The target was the type IV pilus assembly protein PilP from Rhodobacterales, possibly a single domain of it.

Target sequence: MAESQTPKNVADTATIRAEIDLRRLSLLGVMGTEENPSALLRLPSGETAKVEPGTQVGRQVVAAIDDRGLALADHTGRTTWIQMPETRRGS

Starting nanobody binder, numbered sequentially along the chain: QVQLQESGGGLVQPGGSLRLSCTASESIDDFYLVGWYRQISGKERELVARILGSSKWTDYSDSVKGRFTITRDNTKNTVYLQMNSLKRGDTAVYYCNAVTLGYGSPNTIWGQGTQVTVSS

A model of the two together, with the target as the first chain:
């Protein structure tokens, strides 16, 4: 099978790709205003993604962003907290 | 110790309507994401609808789109779920949930649940 080919069920594949190991996510920065916050995440792939409340990350949604971190919620209502690395702030 | 209290559940015929309320014991200004989830007997709990604190974004499961509407009223510390065109498959315990960031870390708060039964 051609692995570089985009299958007809890419939406199903994207749903599977959406199962991201949350322990491998890292928060690079928080920006924007209190009313319209956003954040930069490093994905397990190494890629960087800009997110805001409501953005889908894997099977999670960004529930909240503040200067200390970012909360993700899954489809069952369970939340995961991604904190700003303190040592990176000191530089 | 914020608590959530659901109300408005009950028995209703197919095609009927109910309005669920989720009232917080304190201000909901710090509630970042508030949602309704349901547990259908024999199944895992699933999302029904959720709304950001800004009210700028809502999310509905496919099974309820067009029939249910979530709204938020911060002056009453309450989130509502308007349920129209109810089906027997909507029978479940409905739970309210809120995400806050508090002082230290995110906190997830759950209500006790309210039963909705759709039966003739």
């Amino acid at each position: 099978m051609a692995e570089s080919q985009t299958p007809k069920n890419v939406a199903d594949t994207a749903t599977i790709r959406a199962e991201i190991d949350l322990r491998r996510l890292s928060l690079l920065g928080v920006m924007g205003t209190e009313e319209n916050p956003s954040a930069l995440l490093r994905l397990p792939s190494g890629e960087t993604a800009k997110v805001e409340p409501g953005t889908q990350v894997g099977r999670q949604v960004v529930a909240a962003i503040d200067d200390r971190g970012l909360a993700l919620a899954d489809h069952t209502g369970r939340t995961t907290w991604i904190q700003m690395p303190e040592t990176r702030r000191g530089s | 110790q914020v608590q959530l209290q659901e109300s408005g559940g009950g028995l209703v015929q197919p095609g009927g309507s109910l309005r669920l309320s989720c009232t917080a014991s304190e201000s909901i200004d710090d509630f970042y994401l508030v949602g309704w989830y349901r547990q259908i007997s024999g199944k895992e709990r699933e999302l029904v609808a959720r709304i950001l604190g800004s009210s700028k974004w809502t999310d509905y499961s496919d099974s309820v789109k067009g029939r249910f509407t979530i709204t938020r009223d911060n002056t009453k510390n309450t989130v509502y779920l308007q349920m129209n065109s109810l089906k027997r498959g909507d029978t479940a315990v409905y739970y309210c949930n809120a995400v806050t960031l508090g002082y230290g870390s995110p906190n997830t708060i759950w209500g006790q649940g309210t039963q909705v039964t759709v039966s003739s």

All structures and effects described here were computed from predictions of the binding interface, and none was measured.

## Step 1: L33A

Our model estimated that L33A diminished binding. Leu33, in the binder's CDR1, had packed against target Ala63, which the alanine only grazed. In CDR2, Arg50 and Trp57 also lost their packing on target Val61, and Leu52 lost target Pro53. This suggested that a longer side chain at 33 helped seat its neighbours on this nonpolar patch. The starting sequence remained the working design.

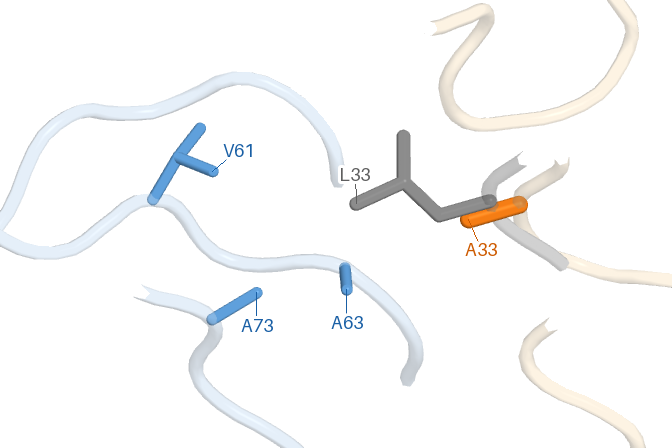
L33A near target Val61, Ala63 and Ala73, with the old side chain in gray, the new one in orange and target residues in blue. Each close-up shows one of several predicted models, with close polar atoms joined by dashes; the discussion ignores those that don't recur across predictions.

## Step 2: G104D

Predicted affinity following G104D, with the working design as reference, was maintained. Gly104, in the binder's CDR3, had only brushed target Arg68 and Trp81. The aspartate did likewise and also grazed target Gln83, but formed no salt bridge with the arginine. The glycine was retained.

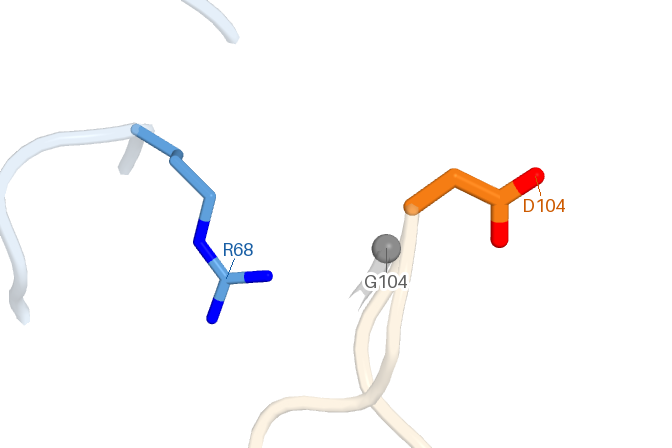
G104D beside target Arg68.

## Step 3: L33F

The L33F variant was predicted to be a far weaker binder than the working design. It could not be placed reliably on the target, so there were no new contacts to examine. A rigid aromatic ring may have been too bulky for the space where leucine met target Ala63. Leu33 stayed.

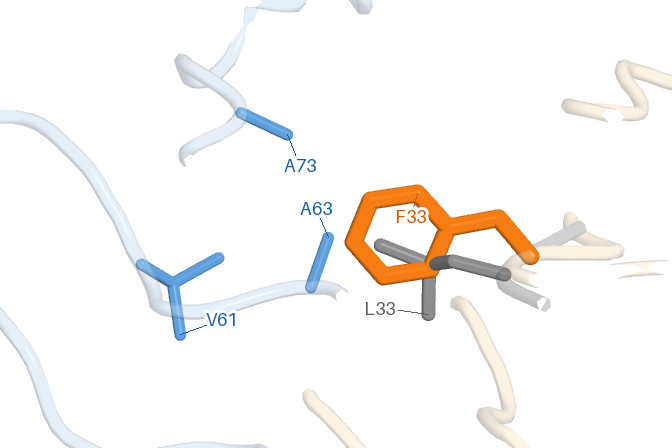
L33F near target Val61, Ala63 and Ala73.

## Step 4: L33M

The L33M variant was predicted to bind better and became the working design. Methionine kept the packing on target Ala63 and extended it to Val61. Elsewhere, binder Asn97 gained a hydrogen bond to the backbone of target Gly77 and binder Val99 settled against Ala63, while binder Lys56 lost its hydrogen bond to target Asn36. A flexible, unbranched chain plausibly offered the reach that alanine lacked without the bulk of phenylalanine.

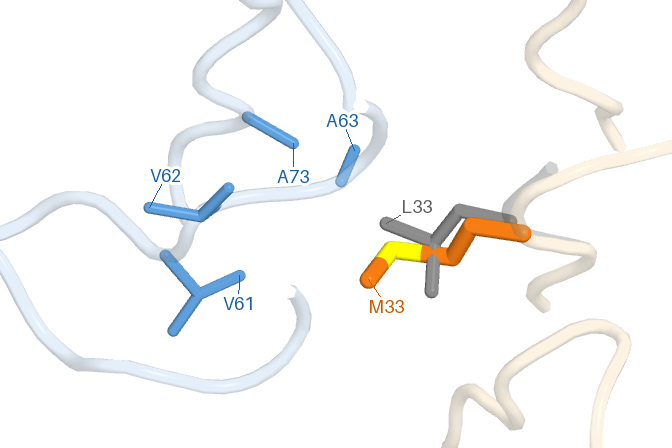
L33M with target Val61, Val62, Ala63 and Ala73.

## Step 5: P106A

Compared with the working design, P106A gave stronger predicted binding. Pro106, in CDR3, had packed on target Trp81, whereas the alanine lay only lightly against target Ala71, Thr79 and Trp81. These contacts did not explain the gain, although removing the proline ring may have let the loop adopt a more suitable shape. The replacement was carried forward.

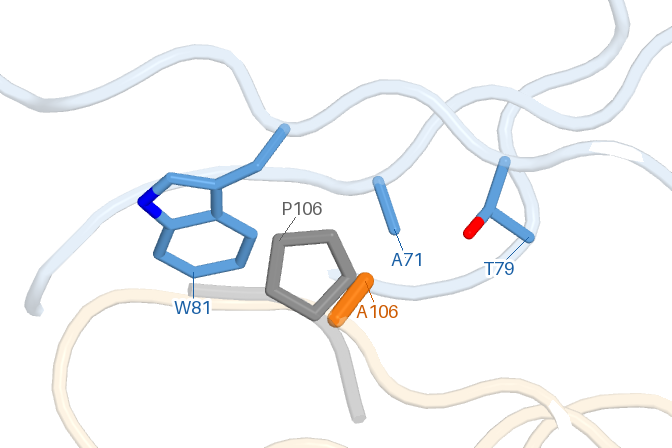
P106A with target Ala71, Thr79 and Trp81.

## Step 6: V99L

Binding was modelled for V99L, which neither helped nor hurt. Val99, in CDR3, had packed on target Ala63 and Thr79. Leucine kept Thr79 and exchanged Ala63 for Ala71, apparently an even trade between small nonpolar partners. Val99 was retained.

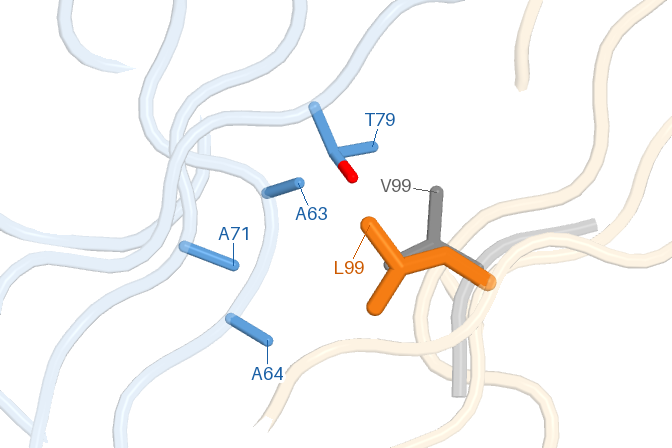
V99L with target Ala63, Ala64, Ala71 and Thr79.

## Step 7: L101S

Our model estimated that L101S weakened binding. Leu101, in CDR3, had packed across target Ala64, Asp66 and Trp81, but serine made only slight contact with Asp66. Binder Asn97 also lost its hydrogen bond to target Gly77, and binder Val99 came away from target Ala63. A small polar residue probably could not replace the hydrophobic cover that leucine gave these strand residues. The replacement was dropped.

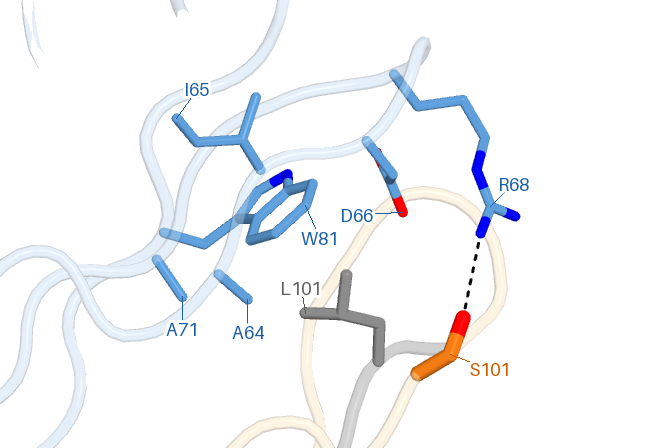
L101S with target Ala64, Asp66, Arg68 and Trp81.

## Step 8: S54M+L101F+Y103L

Following S54M+L101F+Y103L, predicted affinity decreased relative to the working design. In CDR2, Met54 packed on target Glu35, which serine had only skimmed. Phe101 kept the leucine's partners and added target Ile65, while Leu103 gave up most of the tyrosine's packing on target Arg68. An aromatic ring can lie favorably against arginine, so that loss may have mattered, but the individual effects could not be separated. None of the replacements was kept.

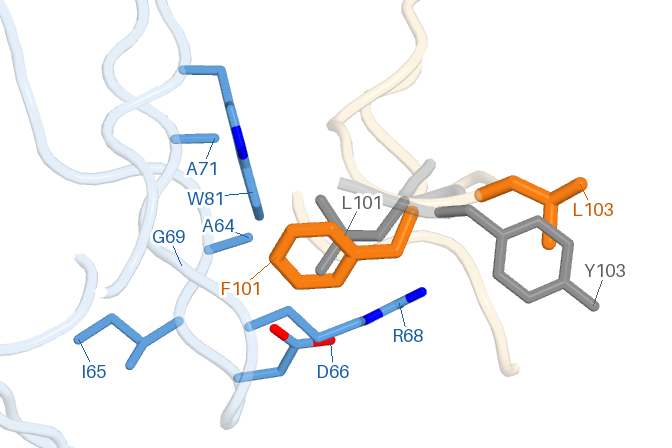
L101F+Y103L with target Ala64, Ile65, Asp66, Arg68 and Trp81.

## Step 9: S55R

The S55R variant was no different from the working design in predicted binding. Neither serine nor arginine at this CDR2 position made lasting contact with the target, so the added charge apparently had nothing to pair with. Ser55 stayed.

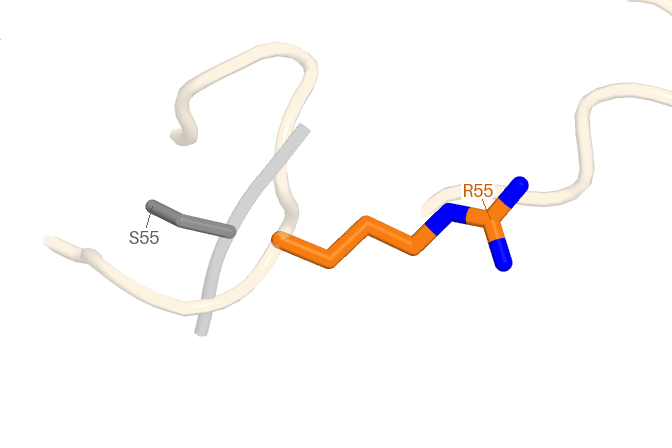
S55R, with no target residue close enough to be drawn.

## Step 10: G53R+S105G+N107D

The G53R+S105G+N107D variant was computed to bind better and became the working design. Binder positions 53, in CDR2, and 107, in CDR3, had no persistent target contact before or after. Ser105 had brushed target Trp81, and the glycine brushed both Trp81 and Arg68.

Nearby, binder Tyr103 gained a backbone hydrogen bond to target Arg68, while binder Gly104 lost one to Trp81. This hinted at a rearrangement of CDR3, but the contacts did not clearly explain the gain, and no single replacement could be credited.

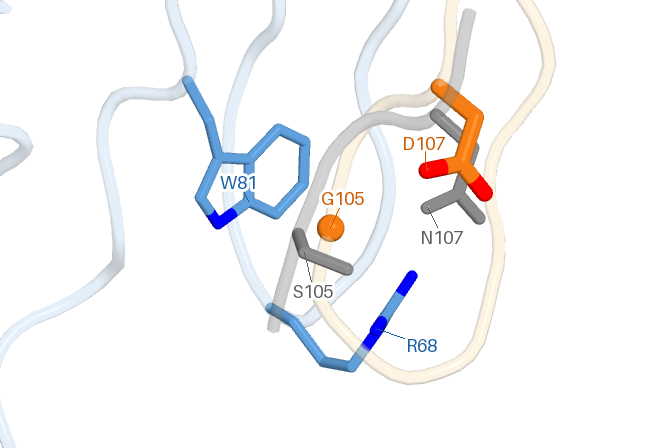
S105G+N107D with target Arg68 and Trp81.

## Step 11: Y32M+R50H+L101V

Against the working design, Y32M+R50H+L101V was predicted to be weaker. Met32, in CDR1, packed on target Ala64 as tyrosine had. Arg50 had packed on target Val61 and hydrogen-bonded to the backbone of Asp74, whereas histidine lost that bond and scarcely reached Val61. Val101 kept target Trp81 but lost Ala64 and Asp66.

Binder Met33 regained packing on Val61, which had lapsed since step 4. The shorter side chains at 50 and 101 were plausible causes of the decline, though their shares were unresolved. The set was discarded.

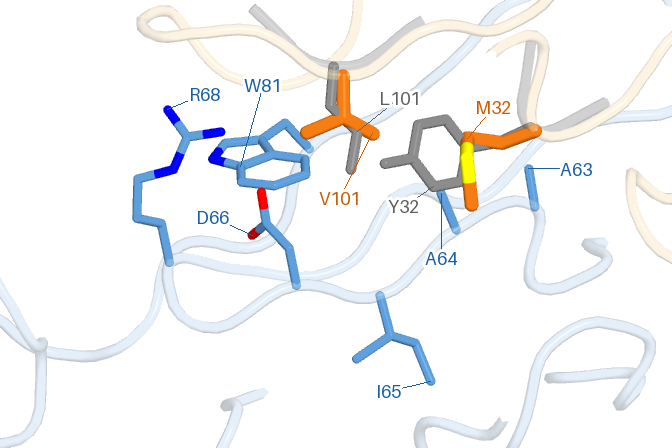
L101V+Y32M with target Ala63, Ala64, Asp66 and Trp81.

## Step 12: M33L

Binding was computed for M33L, a return to the starting residue, which made no appreciable difference. In this background, methionine and leucine both packed on target Ala63 alone. The advantage seen in step 4 therefore appeared to depend on the surrounding sequence, with either medium-sized aliphatic chain now sufficient. Met33 was retained.

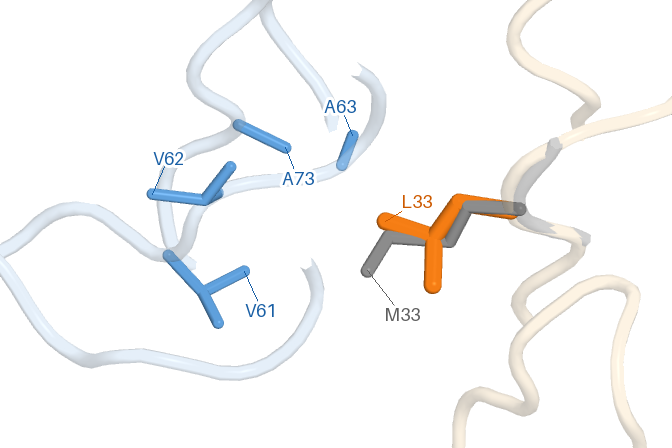
M33L with target Val61, Val62, Ala63 and Ala73.

## Step 13: Y32D+R50Q+L52Y

Our model estimated that Y32D+R50Q+L52Y greatly diminished binding. No dependable arrangement of the complex emerged. In the working design, Tyr32 had packed on target Ala64, Arg50 had engaged Val61 and Asp74, and Leu52 had packed on Pro53 and Ala63. A charge beside Ala64, a shorter chain at 50 or a bulkier one at 52 could each have disturbed this largely nonpolar surface. The working design was unchanged.

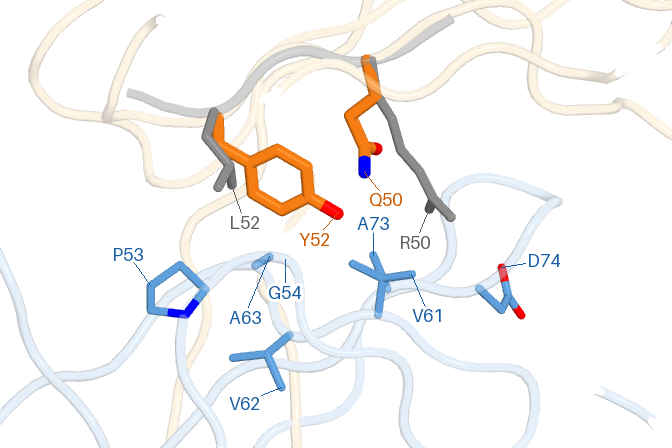
L52Y+R50Q laid onto the earlier design's pose, with target Pro53, Val61, Ala63 and Asp74.

## Step 14: L52F+Y103A+T108R

Predicted affinity after L52F+Y103A+T108R fell far below that of the working design. Phe52 added target Gly54 and Val61 to the leucine's partners, Pro53 and Ala63. Ala103 preserved the backbone hydrogen bond to target Arg68. In CDR3, Arg108 hydrogen-bonded to target Thr79, as threonine had, and also packed on Arg78 and Thr79.

However, binder Trp57 lost target Val61, and binder Asn97 lost its bond to target Gly77. The larger side chains may have displaced their neighbours, and Arg108 brought a like charge close to Arg78, but no cause was isolated. The set was dropped.

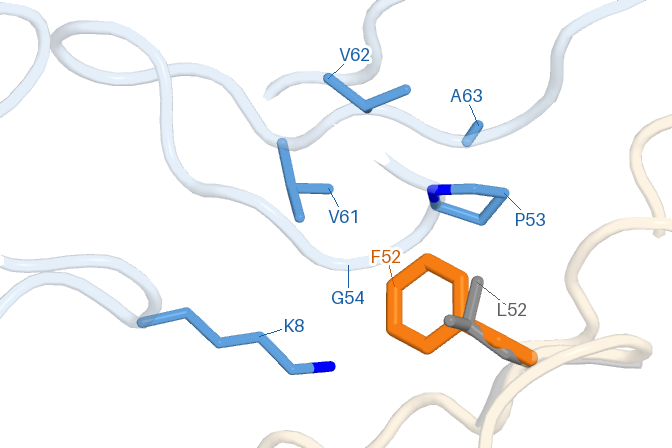
L52F with target Pro53, Gly54, Val61 and Ala63.

## Step 15: V99T

The V99T variant was predicted to bind about as well as the working design. Threonine, similar to valine in shape but more polar, kept the packing on target Thr79 and lost Ala63. Together with step 6, this suggested that position 99 did not need to touch Ala63. Val99 stayed.

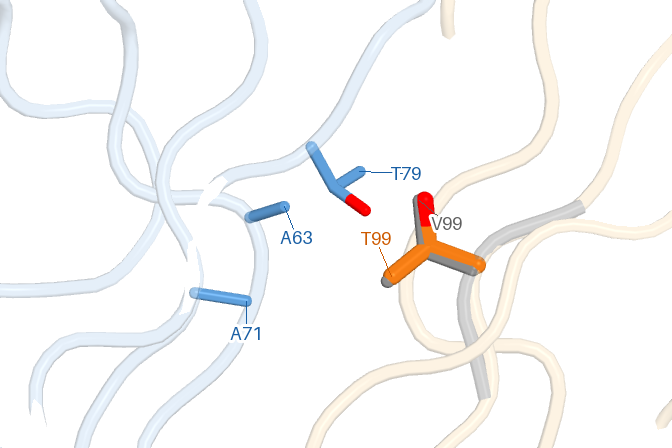
V99T with target Ala63, Ala71 and Thr79.

## Step 16: M33L+R50D+L101M

The M33L+R50D+L101M variant was modelled as binding far worse and was dropped. Its position on the target was too uncertain to assign contacts. M33L alone had been neutral, which pointed toward the other replacements. Aspartate at 50 could not donate arginine's hydrogen bond to the backbone of target Asp74 and might have been repelled by that residue's charge. Methionine at 101 may also have fitted target Ala64, Asp66 and Trp81 less well than leucine.

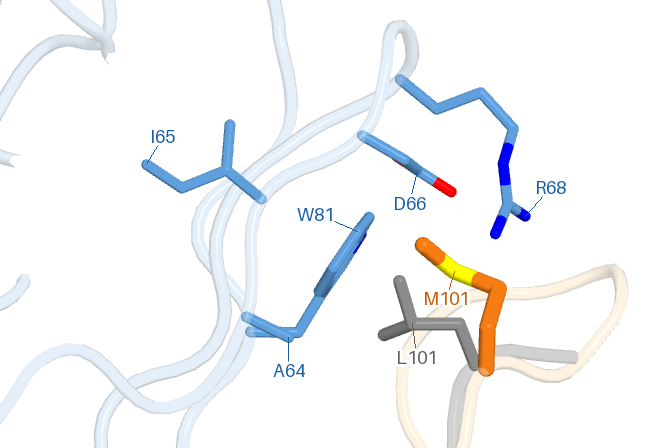
L101M laid onto the earlier design's pose, with target Ala64, Asp66 and Trp81.

## Step 17: Y32I

Relative to the working design, Y32I gave much weaker predicted binding. Isoleucine still packed on target Ala64, so the direct contact did not account for the decline. Binder Asn97, however, lost its hydrogen bond to target Gly77, and binder Val99 lost target Ala63. The tyrosine ring may have helped hold the neighbouring CDR3 in place. Tyr32 was retained.

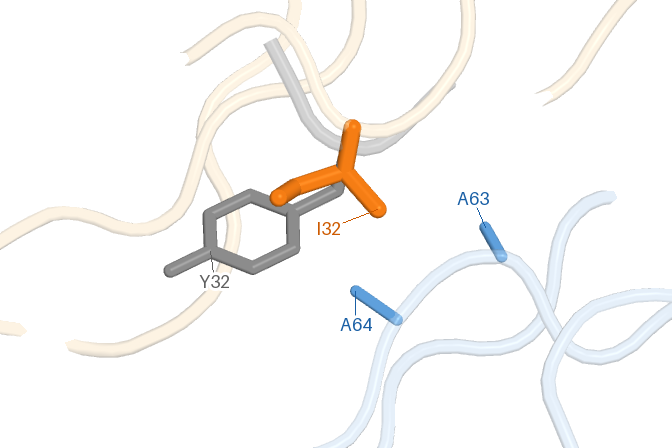
Y32I with target Ala63 and Ala64.

## The final design

The best design was the one reached in step 10, carrying L33M+G53R+S105G+P106A+N107D. It was predicted to bind far better than the starting nanobody, with a confidently modelled interface.

Final sequence: QVQLQESGGGLVQPGGSLRLSCTASESIDDFYMVGWYRQISGKERELVARILRSSKWTDYSDSVKGRFTITRDNTKNTVYLQMNSLKRGDTAVYYCNAVTLGYGGADTIWGQGTQVTVSS

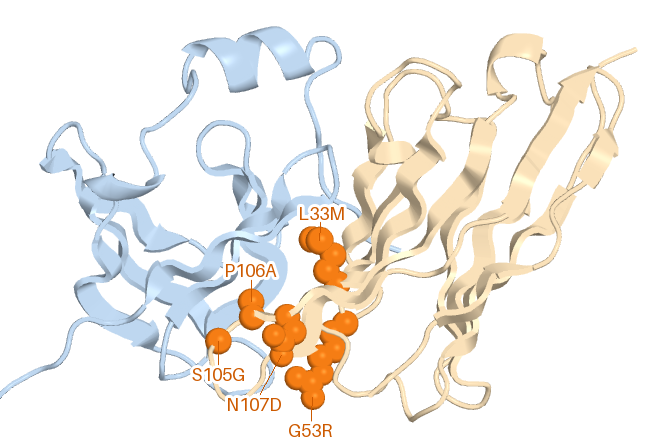
The final complex, with the target in pale blue, the binder in pale orange and side chains that differ from the start as orange spheres.

## What the predictions favored

The predictions favored closely fitted hydrophobic side chains on the target's strands. Binder position 33, over target Ala63, suited methionine or leucine, with alanine apparently too small and phenylalanine too large. Tyrosine was preferred to isoleucine at 32, beside target Ala64, and leucine to serine at 101, across target Ala64, Asp66 and Trp81. Binder Leu52 and Trp57 covered the patch around target Pro53, Gly54 and Val61.

Hydrogen bonds surrounded this packing. Binder Arg50 reached the backbone of target Asp74, and every variant lacking it fared worse, although always alongside other replacements. In CDR3, Asn97 bonded to the backbone of target Gly77, Thr108 to Thr79, and the backbones of Gly102 and Tyr103 to Arg68. The binder's framework residues Tyr37, Arg45, Leu47 and Trp110 held the target from His75 to Gly77, but were never varied.

Alanine was favored over proline at binder position 106, near target Trp81, while positions 55, 99 and 104 tolerated the replacements tried without gain. The predictions argued against aromatic bulk at 33, a small polar residue at 101 and, less certainly, shorter residues at 50 or aromatic ones at 52. They favored preserving the fit of the whole interface over adding local contacts, particularly where a replacement cost the bond from binder Asn97 to target Gly77.